# Fitting a minibinder to a DUF2124 domain-containing protein

How can a small protein cover a surface where oily side chains lie among charges and backbone polar groups? Burying hydrocarbon is favorable, but any polar group stripped of water needs a new partner. That is the problem our target, a DUF2124 domain-containing protein, poses for a 64-residue minibinder.

Target sequence: MEKKTGIVGLTGSFREAVADLSEGSKVVFTGSAAVCTPFIELLSYSIRDKGFEMVFIPNADASKARKIKKQKNIGMSVVDEVVDPENPAVVVVMGGLAMPKFGCPAEDVTAMIKEISDEDPMIIGVCFMGIFKRSGWDEKIPFKTIIDTSMETQVKNL

Starting binder: MTDEEKFRELFDKLWDAPTPDIDLVKQFIKVLFESNAPPDIKVIGVYDKDGIFHPIFDPKALDQ

The predicted pose of the binder on its target:
């Protein structure tokens, strides 16, 4: 298990996880809009120079897919512009979806991924404080990589 | 209290929260950036109409 620190560990690990994707690849982030959006914007910012098409799907509801765009003097933002989420190369699952009192079943995420994908995408989990292990999502979703930050970022390749 | 202890305390509050708690998320972000921000990065941002914080970055250190 590789250990890195804080925000640089989080963004560096994420850039490494997607390093082999081609320019133009579609990257879908799914998470809770209220809790996960700032982190999704941080992650998308860290890969902003790769030429990816970046999409946010709130709460695993693909009908609500929205673009993530670079905004002048802000960075990356989820914008109110409808986008086609189909056939991503990567789906990034945010730990906020697994929160016990306001999250969703892991089944909603796997169903959404099947709905939008003709071929299985790489599934990356991003969470804090062991959310995926605590929730059992690490056994339910076929993550390729889990990036788990507790002030030290840990990367587990599965 | 260390930054790790602060982060854990905030997480435990969020874990027990019955709804998403934007103020706890803001505190999470603050602790994360304050403890580990590269020296030449200042954490600033804007809140949208729904209260969601949008961080503003231009740190080359995040691309390392």
């Amino acid at each position: 298990m590789e250990k890195k620190t804080g925000i640089v560990g989080l963004t560096g690990s994420f850039r490494e996880a997607v390093a082999d994707l081609s320019e133009g690849s579609k990257v879908v982030f799914t998470g809770s809009a209220a809790v996960c959006t700032p982190f999704i914007e941080l992650l998308s910012y860290s890969i902003r120079d790769k030429g990816f098409e970046m999409v946010f799907i709130p709460n695993a509801d693909a009908s609500k897919a929205r673009k993530i765009k670079k905004q002048k003097n802000i960075g990356m933002s989820v914008v109110d512009e409808v986008v086609d989420p189909e056939n991503p190369a990567v789906v990034v699952v945010m730990g906020g979806l697994a929160m016990p009192k306001f999250g969703c079943p892991a089944e909603d995420v796997t169903a959404m991924i099947k709905e939008i994908s003709d071929e299985d995408p790489m599934i990356i989990g991003v969470c804090f404080m062991g959310i995926f292990k605590r929730s059992g999502w690490d056994e339910k979703i076929p993550f390729k990589t889990i990036i788990d930050t507790s002030m030290e970022t840990q990367v587990k390749n599965l | 209290m260390t930054d790790e202890e602060k982060f854990r305390e905030l997480f435990d509050k969020l874990w027990d929260a019955p709804t998403p708690d934007i103020d706890l998320v803001k505190q999470f972000i603050k602790v994360l950036f304050e403890s580990n921000a590269p020296p030449d990065i200042k954490v600033i941002g804007v809140y949208d109409k729904d209260g969601i914080f949008h961080p503003i970055f231009d740190p080359k250190a995040l691309d390392q």

All structures and binding outcomes here are computed rather than measured. Each round mutates the parent, meaning the best binder so far. The first parent is the starting design, which cannot be placed reliably on the target.

## 1. E4Y, L14P and A37E

What happens if we combine E4Y and L14P in the first helix with A37E in a loop? Affinity is expected to fall, so the parent stays. Neither design has a dependable placement to explain why, though proline may disturb the helix.

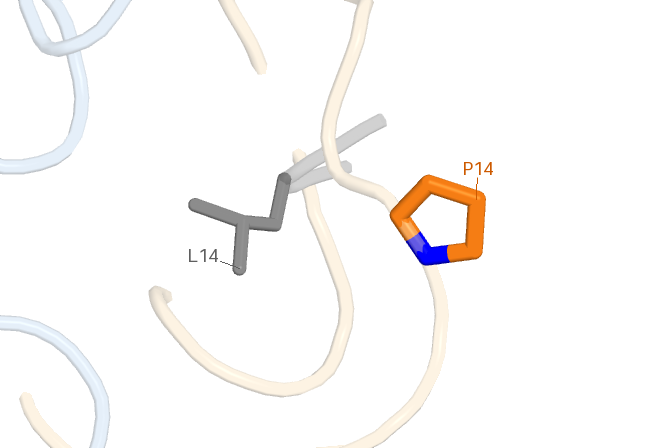
L14P, with the old binder overlaid on the new pose, the old side chain gray and the new orange; target residues, blue in close-ups, are too distant to appear. Only one of the repeated predictions is pictured each time, with dashes for its possible hydrogen bonds; the text goes by what most predictions agree on, which may be fewer bonds.

## 2. F33P, N36Y and F57Y

How about F33P in the second helix, N36Y in a loop and F57Y in the second strand? This set is expected to reduce affinity and is dropped. Proline lacks the amide hydrogen a helix uses, which makes it a suspect, but the three effects cannot be separated.

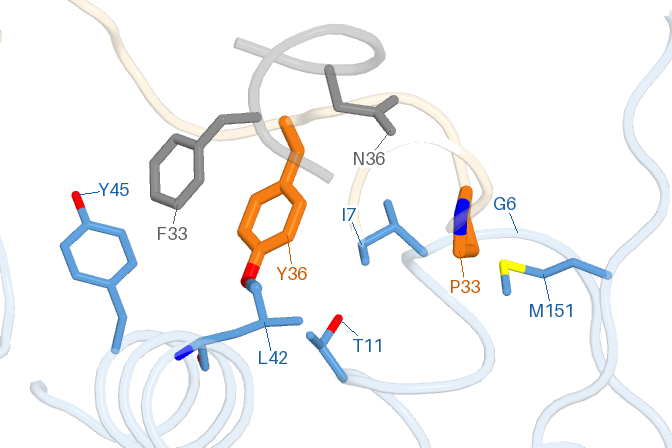
N36Y and F33P, old binder overlaid on the new pose, near target G6, I7, T11, L42, Y45 and M151.

## 3. L32M, A37L and P38W

Does L32M in the second helix, with the bulkier loop residues of A37L and P38W, make a difference? Predicted affinity is about the same, and the parent stays. Contacts do emerge: binder M32 meets target F39 and F128, binder W38 lies against target G6, I7 and T149, and binder L37 grazes target M151.

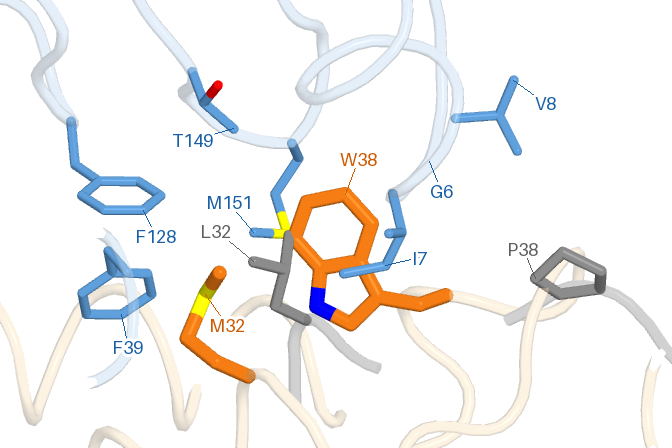
L32M and P38W among target G6, I7, V8, F39, F128, T149 and M151.

## 4. W15Y

What does W15Y, a smaller aromatic in the first helix, do? It is expected to leave affinity much as it was, and is not kept. The tyrosine rests on target M99, P100 and I131, reasonable nonpolar partners for a ring.

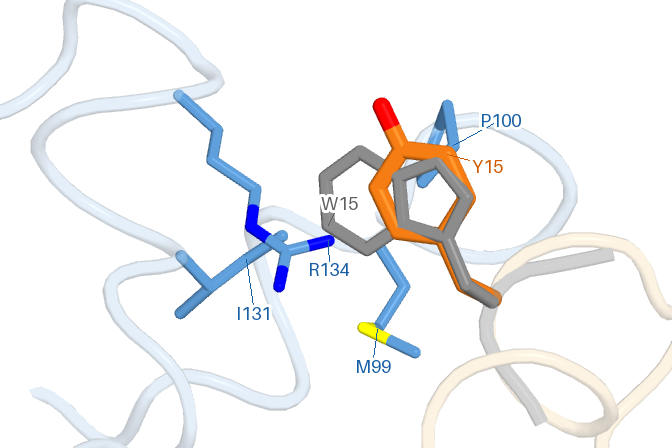
W15Y beside target M99, P100, I131 and R134.

## 5. D16Q, N36A and P59Y

Suppose D16Q removes a charge from the first helix while N36A and P59Y alter the loops: what follows? Little change in affinity is expected, so the parent remains. None of these positions has trustworthy contacts before or after.

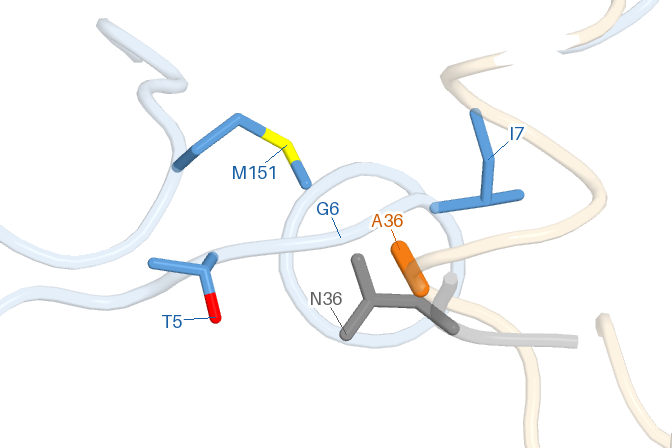
N36A near target T5, G6, I7 and M151.

## 6. P20L, I56N and F57E

What of P20L in a loop, with I56N and F57E in the second strand? They are expected to reduce affinity and are discarded. Placement remains uncertain, but making two hydrophobic strand residues polar may remove useful packing.

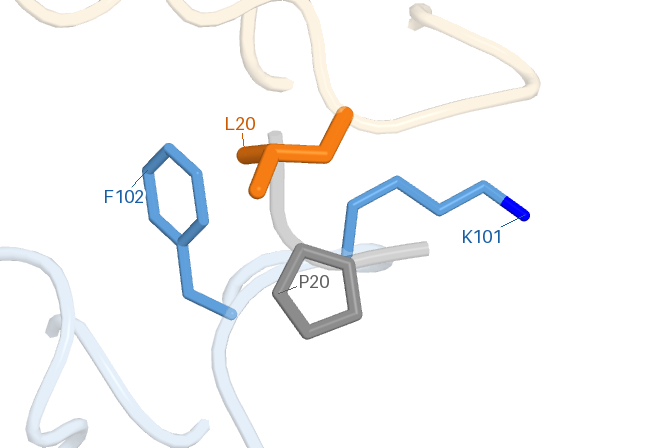
P20L, old binder overlaid on the new pose, near target K101 and F102.

## 7. F7M, R8S and Q64N

Do F7M and R8S in the first helix, plus Q64N at the tail, shift the balance? Expected affinity holds roughly steady, and we keep the parent. A ring and a positive charge are gone, with no reliable contacts to interpret.

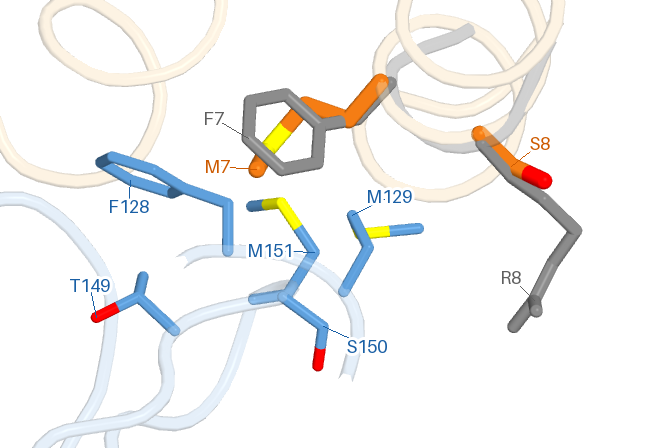
F7M and R8S near target F128, M129, T149, S150 and M151.

## 8. L14P

What does L14P do alone? It is expected to reduce affinity and is set aside. Contacts offer no explanation, but proline is now isolated as sufficient for a loss, plausibly because it distorts the first helix.

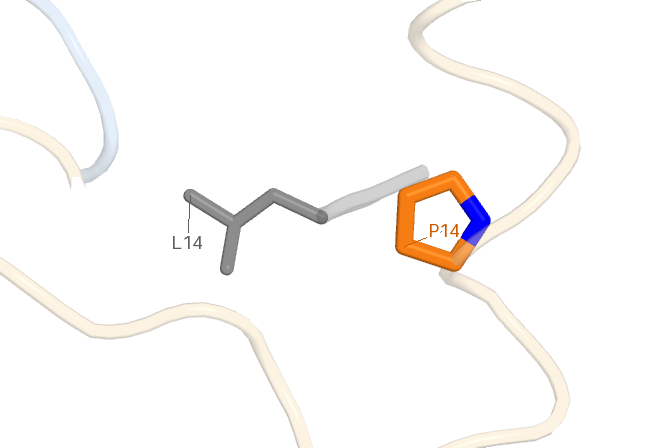
L14P, old binder overlaid on the new pose, with no target residue near enough to draw.

## 9. F28Y

Does adding a hydroxyl to the second helix through F28Y matter? No appreciable change in affinity is predicted. The binder still has no settled position, and the parent stands.

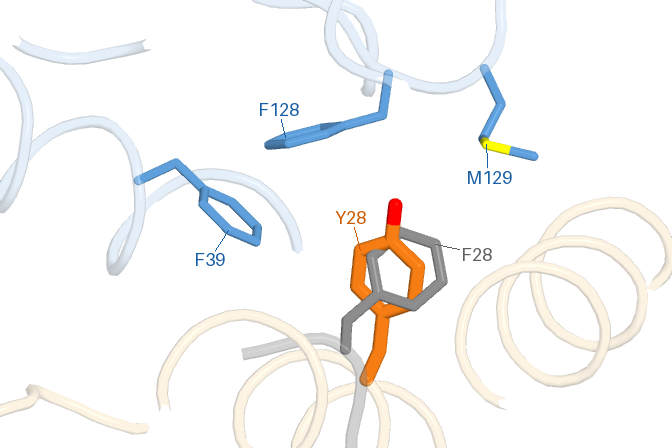
F28Y near target F39, F128 and M129.

## 10. F7L

And if F7L trades a first-helix ring for a branched chain? Affinity is expected to stay similar, so F7 remains. The leucine touches target M129 and M151, whose flexible side chains can accommodate varied hydrophobic shapes.

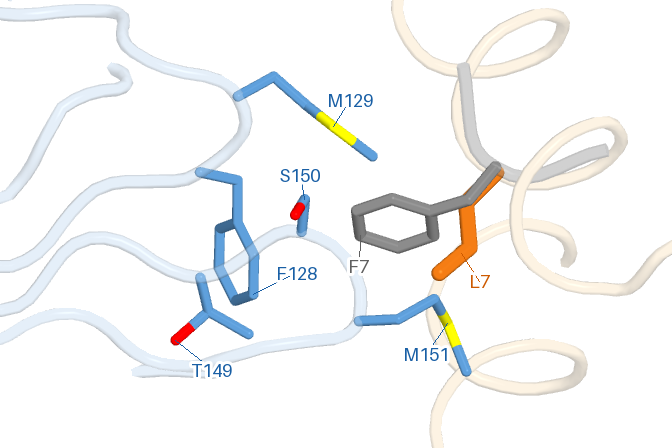
F7L beside target F128, M129, T149, S150 and M151.

## 11. F53L

What about the same exchange in the second strand, F53L? It is expected to enhance affinity, and this design becomes the parent.

Where the phenylalanine could not be placed, binder L53 nestles against target A34 and P38. Its backbone hydrogen-bonds to the backbone of target A33 and also to target T37. The smaller side chain may let the strand approach closely enough to satisfy these polar groups.

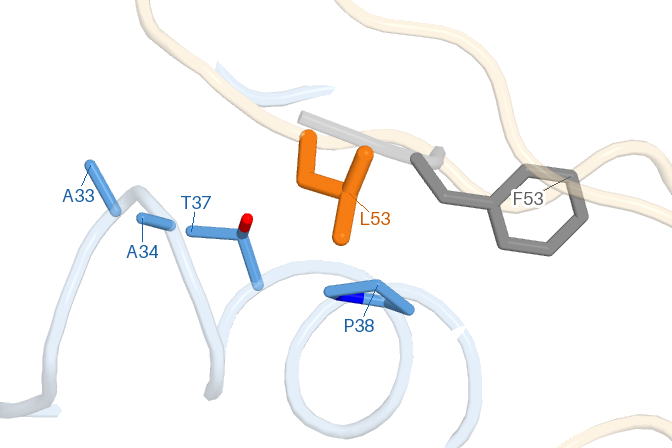
F53L, old binder overlaid on the new pose, with target A33, A34, T37 and P38.

## 12. F7I, A17M and I52E

How does this parent take F7I in the first helix, A17M in a loop and I52E in the second strand? The trio is expected to reduce affinity and is not carried forward.

In the parent, binder F7 contacts target F128, M129, S150 and M151, binder A17 brushes target K101 and F102, and binder I52 meets target T37. The mutant can no longer be placed reliably. Losing the ring or introducing a charge could each contribute.

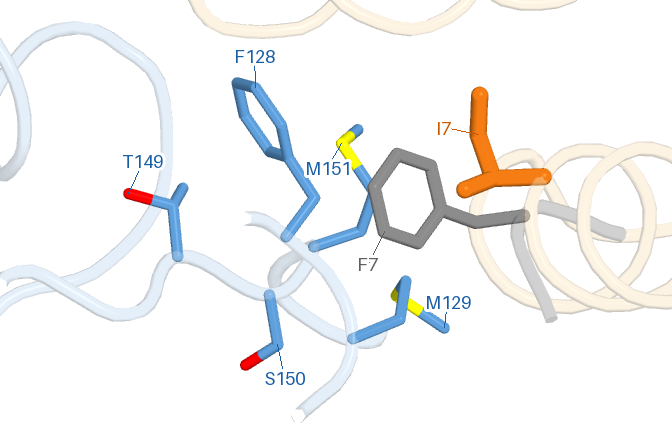
F7I with target F128, M129, T149, S150 and M151.

## 13. R8K, W15Y and L32M

What comes of joining R8K and W15Y in the first helix with L32M in the second? Together they are expected to enhance affinity, and all three enter the parent.

Each keeps its partners: binder K8 has target M129, binder Y15 has target M99, P100, I131 and R134, and binder M32 has target I7, F39 and F128. Meanwhile, binder F11 gains contact with target M99 and F128. The helices may sit more snugly, though no single mutation can take the credit.

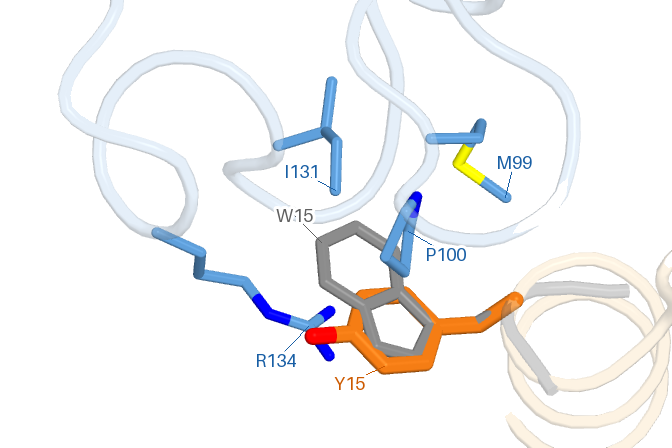
W15Y against target M99, P100, I131 and R134.

## 14. D40E

How much does one extra methylene in a loop, D40E, matter? It is expected to reduce affinity sharply, so aspartate stays.

Neither residue holds a steady target contact here, and the differences lie elsewhere. Binder M32, P39 and I41 lose target F39, I7 and L42, respectively. Binder P38 gains target V8, while binder I56 and F57 engage target I74, the latter through a backbone hydrogen bond. Perhaps the shorter aspartate supports a loop shape that seats its neighbors better.

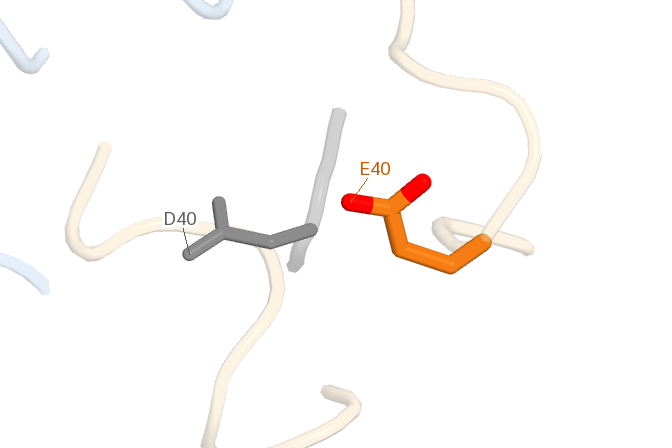
D40E, old binder overlaid on the new pose, with no target residue within drawing range.

## 15. P59V

What happens with P59V, in the loop after the second strand? This mutation is expected to enhance affinity greatly, and it joins the parent.

The proline had no lasting contact, whereas valine leans on target N73. Binder M32 exchanges target F128 for G6, binder F33 exchanges target I7 for P38 and F39, and binder P39 leaves target I7. Releasing proline's backbone constraint may let the wider interface resettle.

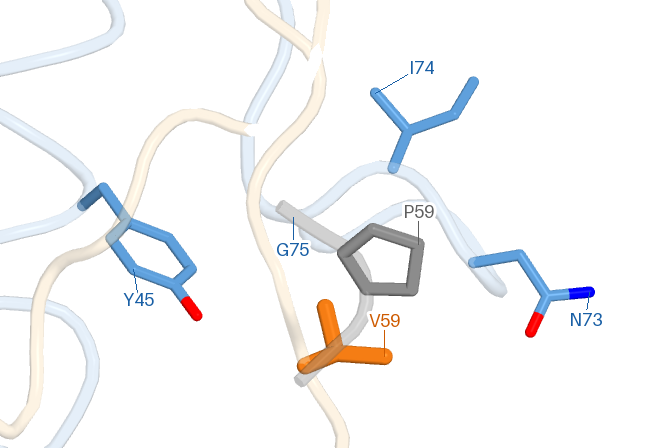
P59V, old binder overlaid on the new pose, with target Y45, N73, I74 and G75.

## 16. S35E

What if S35E puts a charge in the loop after the second helix? A large drop in affinity is expected, and serine is retained.

Binder S35 fits against target G6 and hydrogen-bonds to the backbone of target I7. Glutamate, longer and unable to donate a side-chain hydrogen bond, keeps neither contact. Binder N36 also loses its backbone bond to target I7, and binder V31 and M32 lose target M151 and I7, respectively. New packing by binder P20, M32 and I41 apparently cannot compensate.

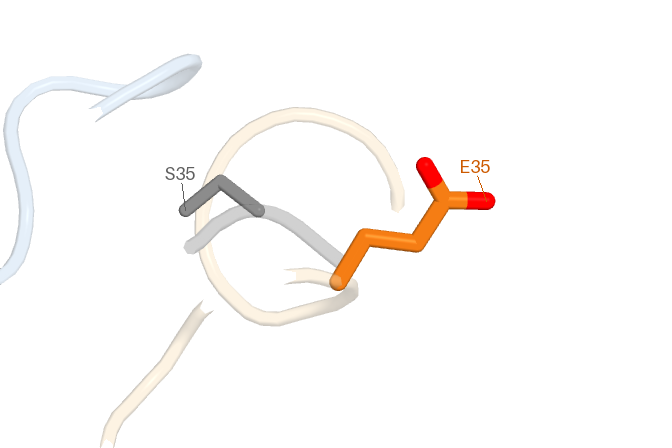
S35E, old binder overlaid on the new pose, with no target residue close enough to show.

## 17. I52V

Does trimming the second strand's isoleucine with I52V register? Predicted affinity hardly moves, so the parent stays. Valine keeps target T37 but gives up target A33, while binder I41 picks up target I7. The extra carbon seems dispensable.

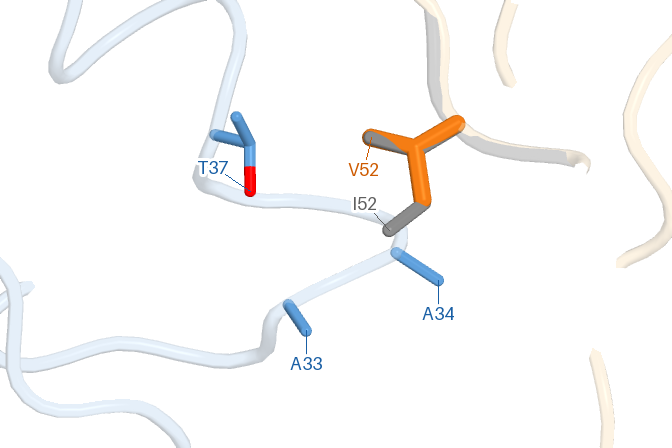
I52V beside target A33, A34 and T37.

## 18. K8R

What if K8R restores arginine to the first helix? Affinity is expected to be essentially unchanged, and lysine remains. Both lie against target M129, probably through their hydrocarbon stems, suggesting that R8K contributed little in round 13.

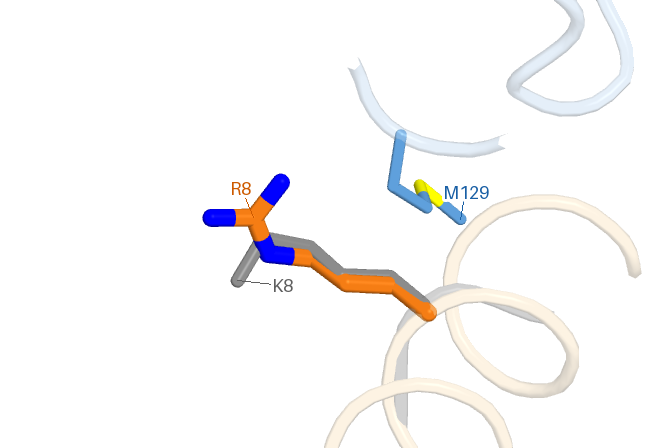
K8R beside target M129.

## 19. F7H, M32E and F57L

How do F7H and M32E in the helices fare with F57L in the second strand? They are expected to reduce affinity severely, and the parent is kept.

Reliable placement disappears. Previously, binder F7 lay on target F128, M129, S150 and M151, binder M32 on target G6, I7, F39 and M151, and binder F57 on target E41, L42, Y45, I74 and G75. Burying glutamate among nonpolar groups is a plausible cost, but either ring replacement could share the blame.

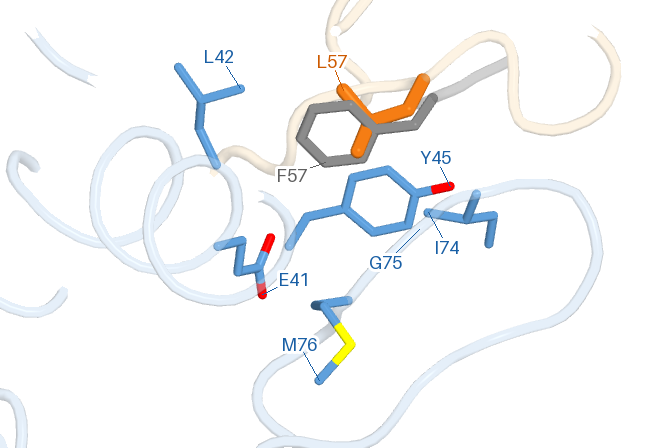
F57L among target E41, L42, Y45, I74, G75 and M76.

## What does this target want?

The best design overall comes from round 15. It carries R8K, W15Y, L32M, F53L and P59V, has a confidently modelled interface, and is expected to bind far more strongly than the start.

Final binder: MTDEEKFKELFDKLYDAPTPDIDLVKQFIKVMFESNAPPDIKVIGVYDKDGILHPIFDVKALDQ

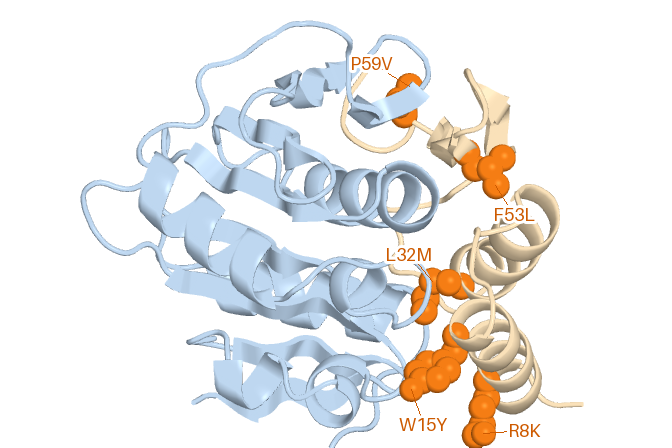
The final complex, with the target pale blue, the binder pale orange and side chains that differ from the start as orange spheres.

The predictions favor a broad hydrophobic face. Binder aromatics F7, F11 and Y15 cover the patch around target M99, F128, M129 and I131. Binder F28, I29, M32 and F33 gather around target F39. Several of these positions were never varied alone, so their preferences are inferred from contacts.

Along the second strand, the favored design has isoleucine or valine at binder position 52 and leucine at 53, although L53 is not among the final contacts and may act indirectly. Binder H54 hydrogen-bonds to target E41, and binder F57 supplies both a ring and a backbone bond to target I74. Just beyond, valine is strongly preferred to proline at 59.

In the central loop, the predictions favor short polar side chains. Binder S35 and N36 hydrogen-bond to the target backbone around I7, and in the final complex binder D40 forms a salt bridge with target R15. At the tail, binder D63 pairs with target R48, though near the like charge of target D49.

The predictions disfavor proline at binder position 14 and glutamate at 35 or 40. Less certainly, because those mutations came in groups, they also argue against proline at 33 and charges at the packing positions 32, 52 and 57.